Designing a minibinder against a piranha cystatin-B-like protein

The starting design is an 88-residue minibinder that lays its N-terminal tail, first helix and part of its sheet against a cystatin-B-like protein from Pygocentrus nattereri. Nothing here comes from an assay: the structures and all effects on binding are a model's predictions.

Target sequence: MTTMCSRPNTANQNIQTYCDEVKPRVDSRTGKTHDVFIAKTYITKPGDQTVYLVKVHVGGDTYYHVKLMKNPAALWNKAVLQSTQIGMKLNDPLQF

Starting design: QIIPPPSGPNMTKEDLGDALSIALSNNGVIAYVEPDKKDKHRLNVYWLKDGVERTAILKAERQKDGRFKVKYNGRTVDFKELAKLLKQ

Computed backbone of the complex, before any changes:
């Protein structure tokens, strides 16, 4: 069965926190220090751990789609970065 | 362009922790793996078994080719083997 994208949700402080937790690895893997790193919208994939795909504003008209995994049963653990899709625009859809 | 976690000789201990966390999740273990704050050769693994959080230490040794060898309780393990051991 094809996994279907749900309607994006507006990012909240929890989503921004997850993005901030993975930001050091996003910086390292892209070779940039991002002064702007603002979560805008996200979708989720259900499962044993929730996977978030987050549209992150990184300055100007440039966005990343950041895929991260967060374990809700262990709140003290940090989010885990799965991948970063760079070079996105505001209206590029979030898709798993 | 999609940028996945690094593999091979460019991998840091932080990248290894991320890779192990993802691999354990893909093998049915809800886990989080991060470098130890003090011991540069150790990773801490936290996982859930039957709703109970468990912890253990992995030893990570970078080899001459730059790749990491990972040990659990003195035994060299790959991702699937580690997942099986943590499910026990």
């Amino acid at each position: 069965m094809t996994t279907m994208c749900s309607r994006p949700n507006t990012a909240n402080q929890n989503i921004q926190t997850y993005c901030d937790e993975v930001k050091p690895r996003v910086d390292s893997r892209t070779g940039k220090t991002h002064d702007v790193f603002i979560a805008k919208t996200y979708i989720t994939k259900p499962g044993d751990q929730t996977v978030y795909l987050v549209k992150v504003h990184v300055g100007g008209d440039t966005y990343y789609h950041v895929k991260l995994m967060k374990n809700p049963a262990a709140l003290w653990n940090k989010a885990v970065l799965q991948s970063t899709q760079i070079g996105m625009k505001l209206n590029d859809p979030l898709q798993f | 362009q999609i940028i996945p976690p690094p593999s091979g000789p460019n991998m840091t201990k932080e990248d290894l922790g991320d890779a192990l966390s993802i691999a354990l999740s893909n093998n049915g273990v809800i886990a989080y793996v991060e470098p130890d704050k003090k011991d540069k050769h150790r990773l801490n693994v936290y996982w859930l078994k039957d709703g109970v959080e468990r912890t253990a230490i992995l030893k990570a040794e970078r080899q001459k080719d730059g790749r990491f060898k990972v040990k659990y309780n003195g035994r060299t393990v790959d991702f699937k083997e580690l997942a099986k051991l943590l499910k026990q």

The binder's tail runs along the target's T84 to I86, making backbone hydrogen bonds, and passes over the target's R29. The first helix faces the target's R25, R29, M69, V80 and Q82, while the sheet meets a target loop around W76. Each round mutates the working design, the best so far, and is judged against it. Mutations always refer to the binder.

The first round makes D18→F, and the predicted effect on affinity is strongly detrimental. The aspartate, in the first helix, forms salt bridges with the target's R25 and R29 and rests against V80. A phenyl ring cannot balance those arginines, which probably explains why the model finds no reliable placement for the variant.

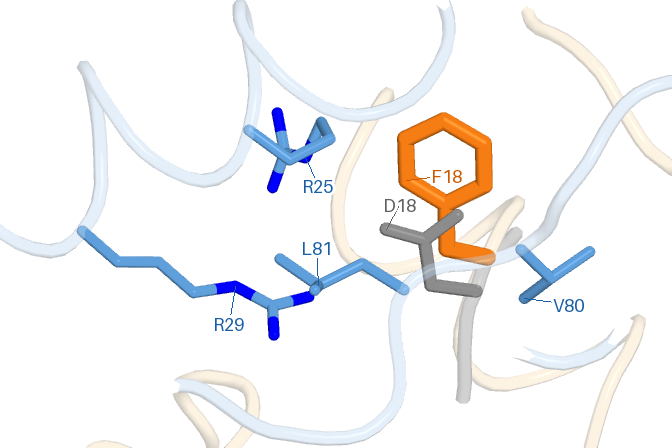
D18→F beside the target's R25, R29, V80 and L81, with the old side chain gray, the new one orange and target residues blue. In every panel, a dashed line is a polar contact in that particular model; the description keeps to bonds found in a majority of the models.

One helical turn along comes I22→M, whose computed effect on binding is unfavorable. Methionine keeps the contact with the target's Q82 but trades V80 for M69, and the binder's I30 leaves the target's Q49. The compact, branched isoleucine may fit better against V80, and it stays.

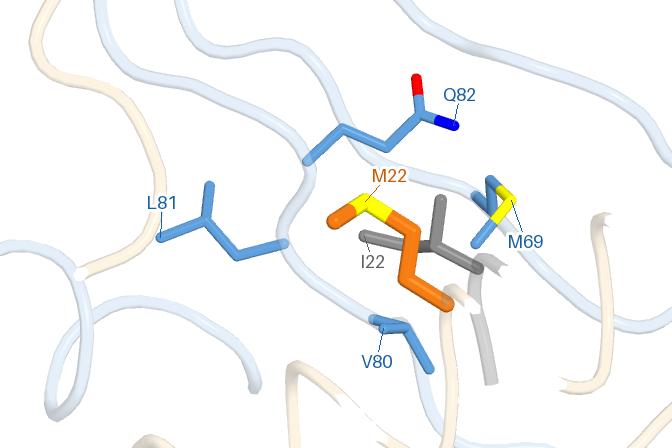
I22→M with the target's M69, V80, L81 and Q82.

With P4→Q and P5→R together in the tail, predicted engagement of the target intensifies greatly. Position 4 only grazes the target, before and after. Arginine at position 5 still lies against the target's R29, despite their like charges, and gives up proline's contact with Q82 while adding a hydrogen bond to the L81 backbone. That bond could help, though the two mutations are not separated here. Both enter the working design.

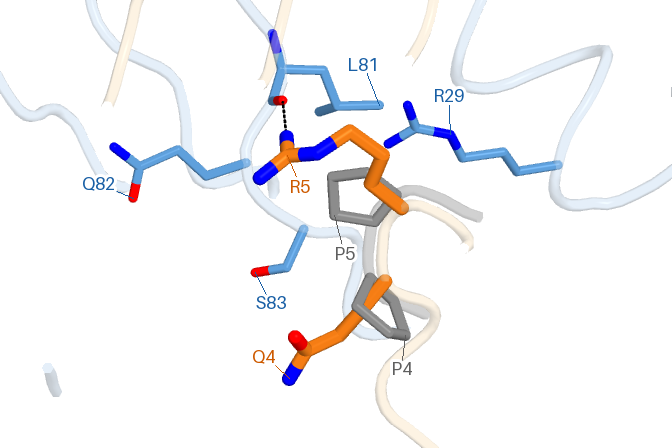
P5→R and P4→Q with the target's R29, L81, Q82 and S83.

For E14→R with Y32→Q, the expected effect on affinity is a large loss. No trustworthy pose emerges. The binder's helical E14 lies against the target's R25, where another arginine could be repelled, and its Y32, in the first strand, covers the target's N77, K78 and V80 with a ring that glutamine lacks. Either could be responsible.

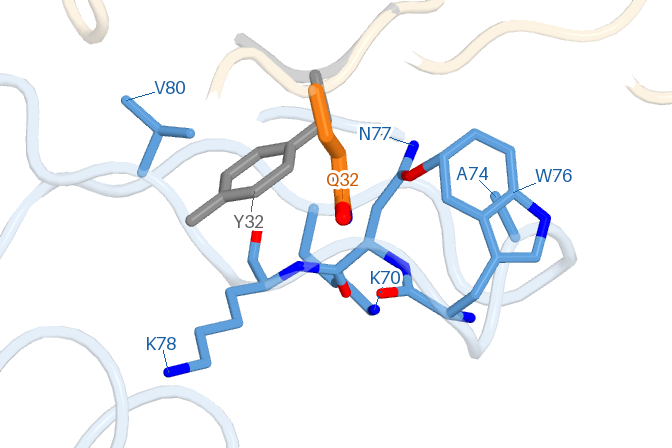
Y32→Q overlaid on the earlier pose, near the target's W76, N77, K78 and V80.

At the tip of the tail, the modelled effect of Q1→Y on binding is detrimental. Both residues touch the target's I86 and make the same backbone hydrogen bond to it, so the contacts do not explain the decline.

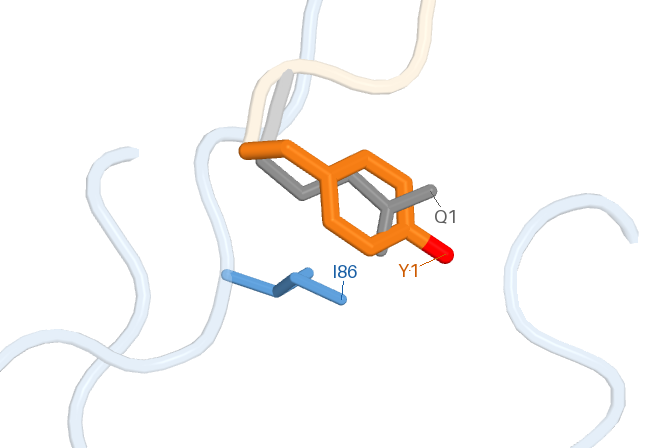
Q1→Y beside the target's I86.

Next is I3→W, and predicted engagement wanes sharply. The tail's isoleucine nestles among the target's R29, T30 and I86 while its backbone bonds to T84. Tryptophan loses all of this and lies against Q85 instead, suggesting that the ring is too large for the site and displaces the tail.

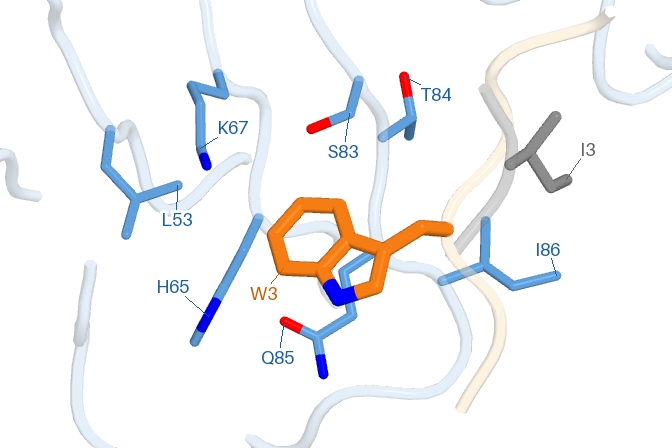
I3→W with the target's H65, K67, T84, Q85 and I86.

For R5→T with E14→K, the computed effect on affinity is heavily detrimental. Threonine only brushes the target's R29, L81 and Q82, losing the hydrogen bond to L81, while lysine brings a positive charge close to the target's R25. Both are plausible costs.

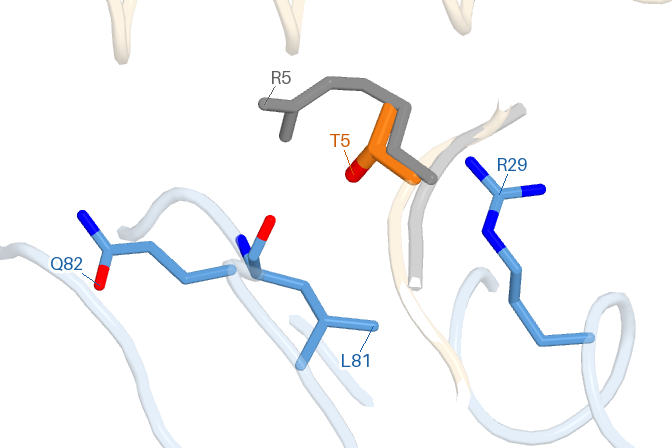
R5→T near the target's R29, L81 and Q82.

The predicted effect of R5→K alone on binding is very unfavorable. Lysine still rests on the target's R29 but makes no hydrogen bond to the L81 backbone. Positive charge is evidently not enough; arginine's guanidinium may supply a bond that offsets the cost of sitting beside R29.

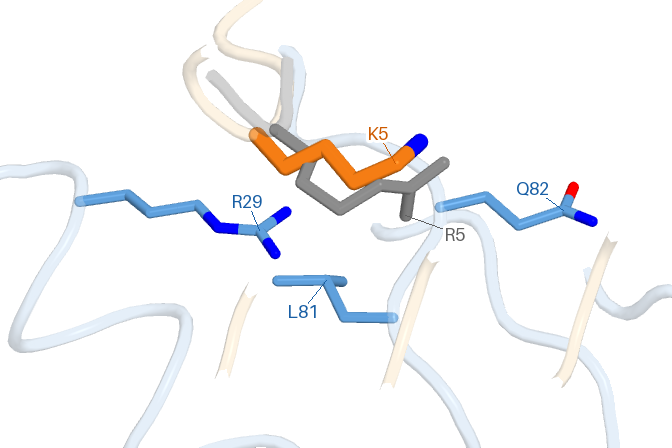
R5→K near the target's R29, L81 and Q82.

With I2→V and R5→F in the tail, modelled engagement weakens. Valine preserves the contact with the target's Q85. Phenylalanine leaves the target's R29 and only skims L81 and Q82, making it the likelier cause, though the paired change leaves that open.

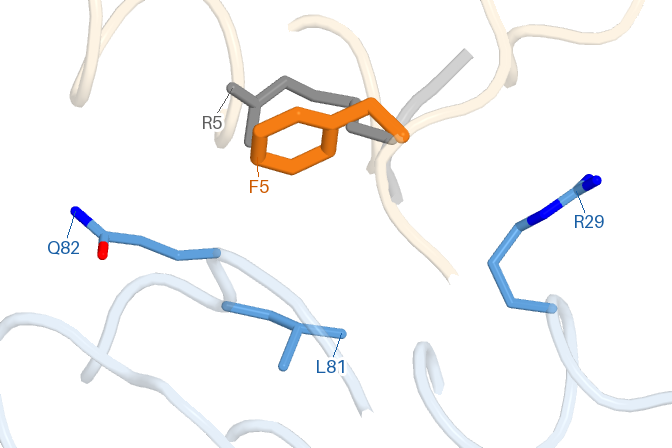
R5→F near the target's R29, L81 and Q82.

For I3→T, Y32→E, Y46→Q and E53→D together, the expected effect on affinity is severely detrimental. The model cannot place this variant with confidence. The set shrinks the tail's hydrophobic contact with the target's T30 and I86, removes the rings lying on its V80 and W76, and shortens the glutamate that hydrogen-bonds to W76. The blame cannot be divided.

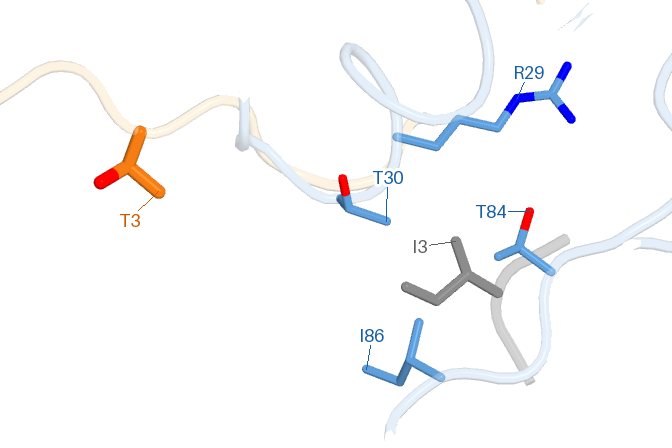
I3→T overlaid on the earlier pose, with the target's R29, T30, T84 and I86.

The predicted effect of E53→P with R75→I on binding is about neutral. Proline, in the third strand, still touches the target's W76 but loses the hydrogen bond, which therefore seems dispensable. The binder's loop position 75 makes no lasting contact either way. Neither mutation is kept.

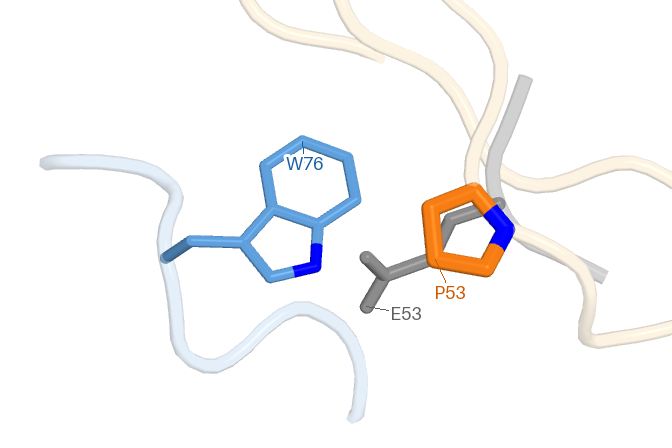
E53→P beside the target's W76.

With R5→I, computed engagement of the target strengthens. Isoleucine keeps the packing against the target's R29 and sheds both the like charge and the bond to L81. Elsewhere, the binder's S21 and I30 regain the target's V80 and Q49, while its I22 leaves M69. Nonpolar contact without repulsion plausibly helps, but shape must matter too, since the proline and phenylalanine designs fared less well. I5 joins the working design.

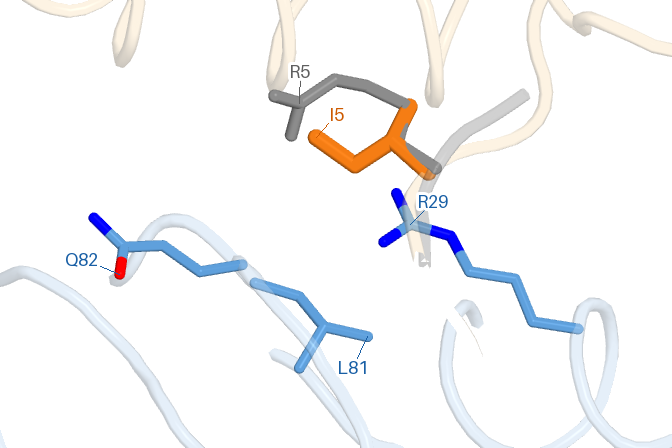
R5→I near the target's R29, L81 and Q82.

For I5→D, D18→W, E34→V and E53→W, the predicted effect on affinity is a steep fall. There is no dependable pose. The binder's E34 and E53 have little or no target contact at this stage, so suspicion falls on losing the packing of I5 on the target's R29 and the salt bridges from D18 to R25 and R29.

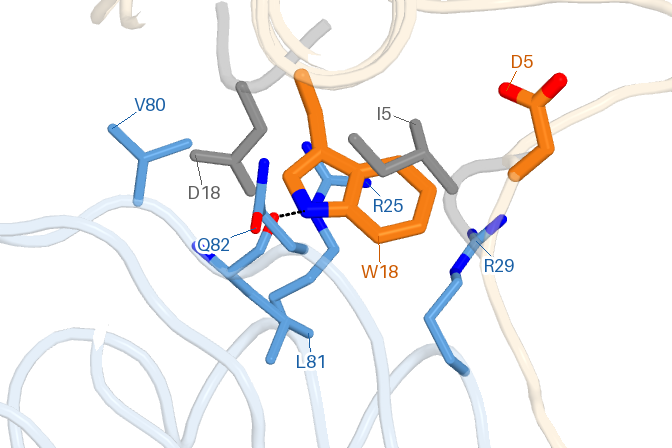
D18→W and I5→D with the target's R25, R29, V80, L81 and Q82.

In the first helix, the modelled effect of D18→Q with S25→N on binding is strongly detrimental. Asparagine touches the target's M69 as serine did. Glutamine keeps V80 and hydrogen-bonds to the target's L81 backbone, but both salt bridges disappear, and a new one from the binder's E14 to the target's R25 does not compensate. As with the aromatic replacements, the missing charge at position 18 is the likely problem.

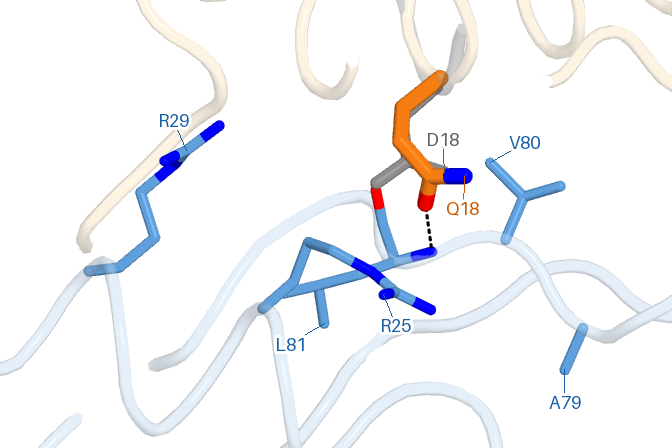
D18→Q with the target's R25, R29, A79, V80 and L81.

With A31→Y in the first strand, predicted engagement persists essentially unchanged. Alanine grazes the target's Q49 and W76, and tyrosine only grazes M69. The binder's I30 shifts from the target's Q49 to T50 and M69, and its L48 reaches the target's A74, with no net gain. Alanine stays.

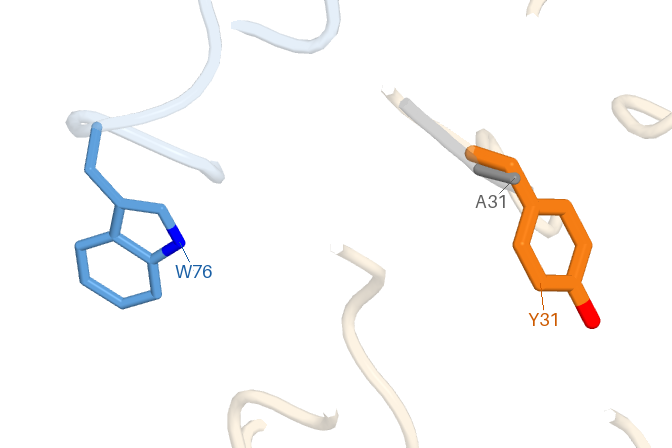
A31→Y near the target's W76.

For E14→D, I22→P, S25→M and Y46→L, the computed effect on affinity is markedly detrimental. No convincing placement is found. Proline could distort the helix where it meets the target's V80 and Q82, but the other mutations also alter contacts, with the target's R25, M69 and W76 respectively, so the cause is unresolved.

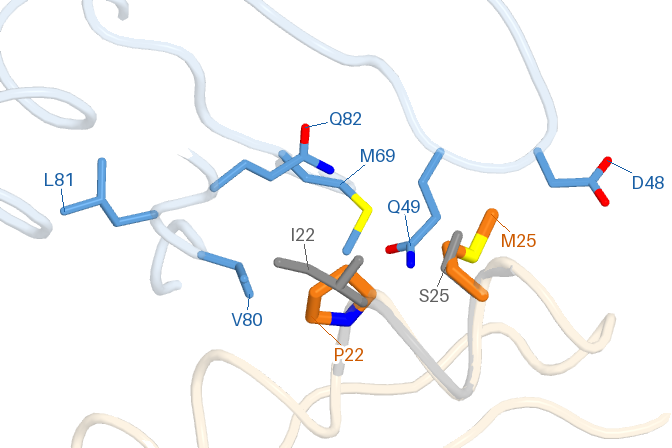
S25→M and I22→P overlaid on the earlier pose, near the target's Q49, M69, V80 and Q82.

The predicted effect of Q4→P, E14→A, V33→A and K84→R on binding is favorable. The restored proline hardly touches the target, alanine 14 still lies against the target's R25, and the binder's positions 33 and 84 make no persistent contact. A salt bridge appears between the binder's E34 and the target's K78. That bridge or a stiffer tail might contribute, but no single mutation can be credited. All four are kept.

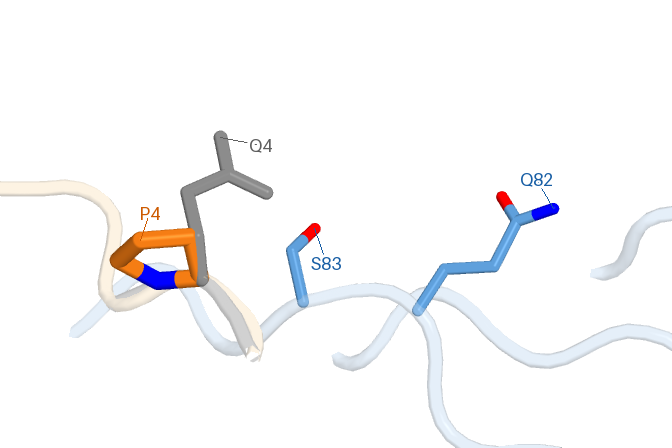
Q4→P near the target's Q82 and S83.

This is the best design of the run, with a confidently modelled interface and predicted binding far better than at the start. Its net changes are P5→I, E14→A, V33→A and K84→R.

Final design: QIIPIPSGPNMTKADLGDALSIALSNNGVIAYAEPDKKDKHRLNVYWLKDGVERTAILKAERQKDGRFKVKYNGRTVDFKELARLLKQ

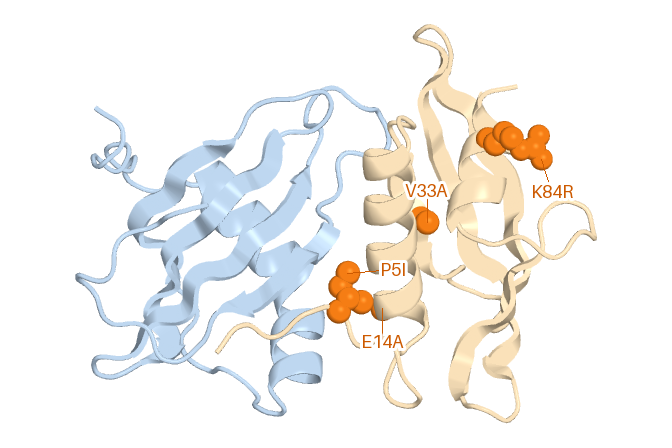
The final complex, with the target pale blue, the binder pale orange and side chains that differ from the start as orange spheres.

The predictions favor a binder that meets the target's R25 and R29 with negative charge, supplied here by D18 and supported by D15. They favor an extended tail bonded to the backbone of the target's T84 and I86, with isoleucine at position 3 against T30 and I86 and another at position 5 against R29. Arginine is the runner-up at position 5, and lysine is a poor substitute. Isoleucine also suits position 22, over the target's V80 and Q82. The binder's Y32 and Y46 provide aromatic cover around the target's W76, although they were only changed alongside other residues.

The predictions argue against removing the charge at position 18, and against tryptophan at 3, tyrosine at 1 or methionine at 22. More tentatively, they disfavor positive charge at position 14, beside the target's R25, where alanine is accommodated. Positions 31 and 53 appear more forgiving.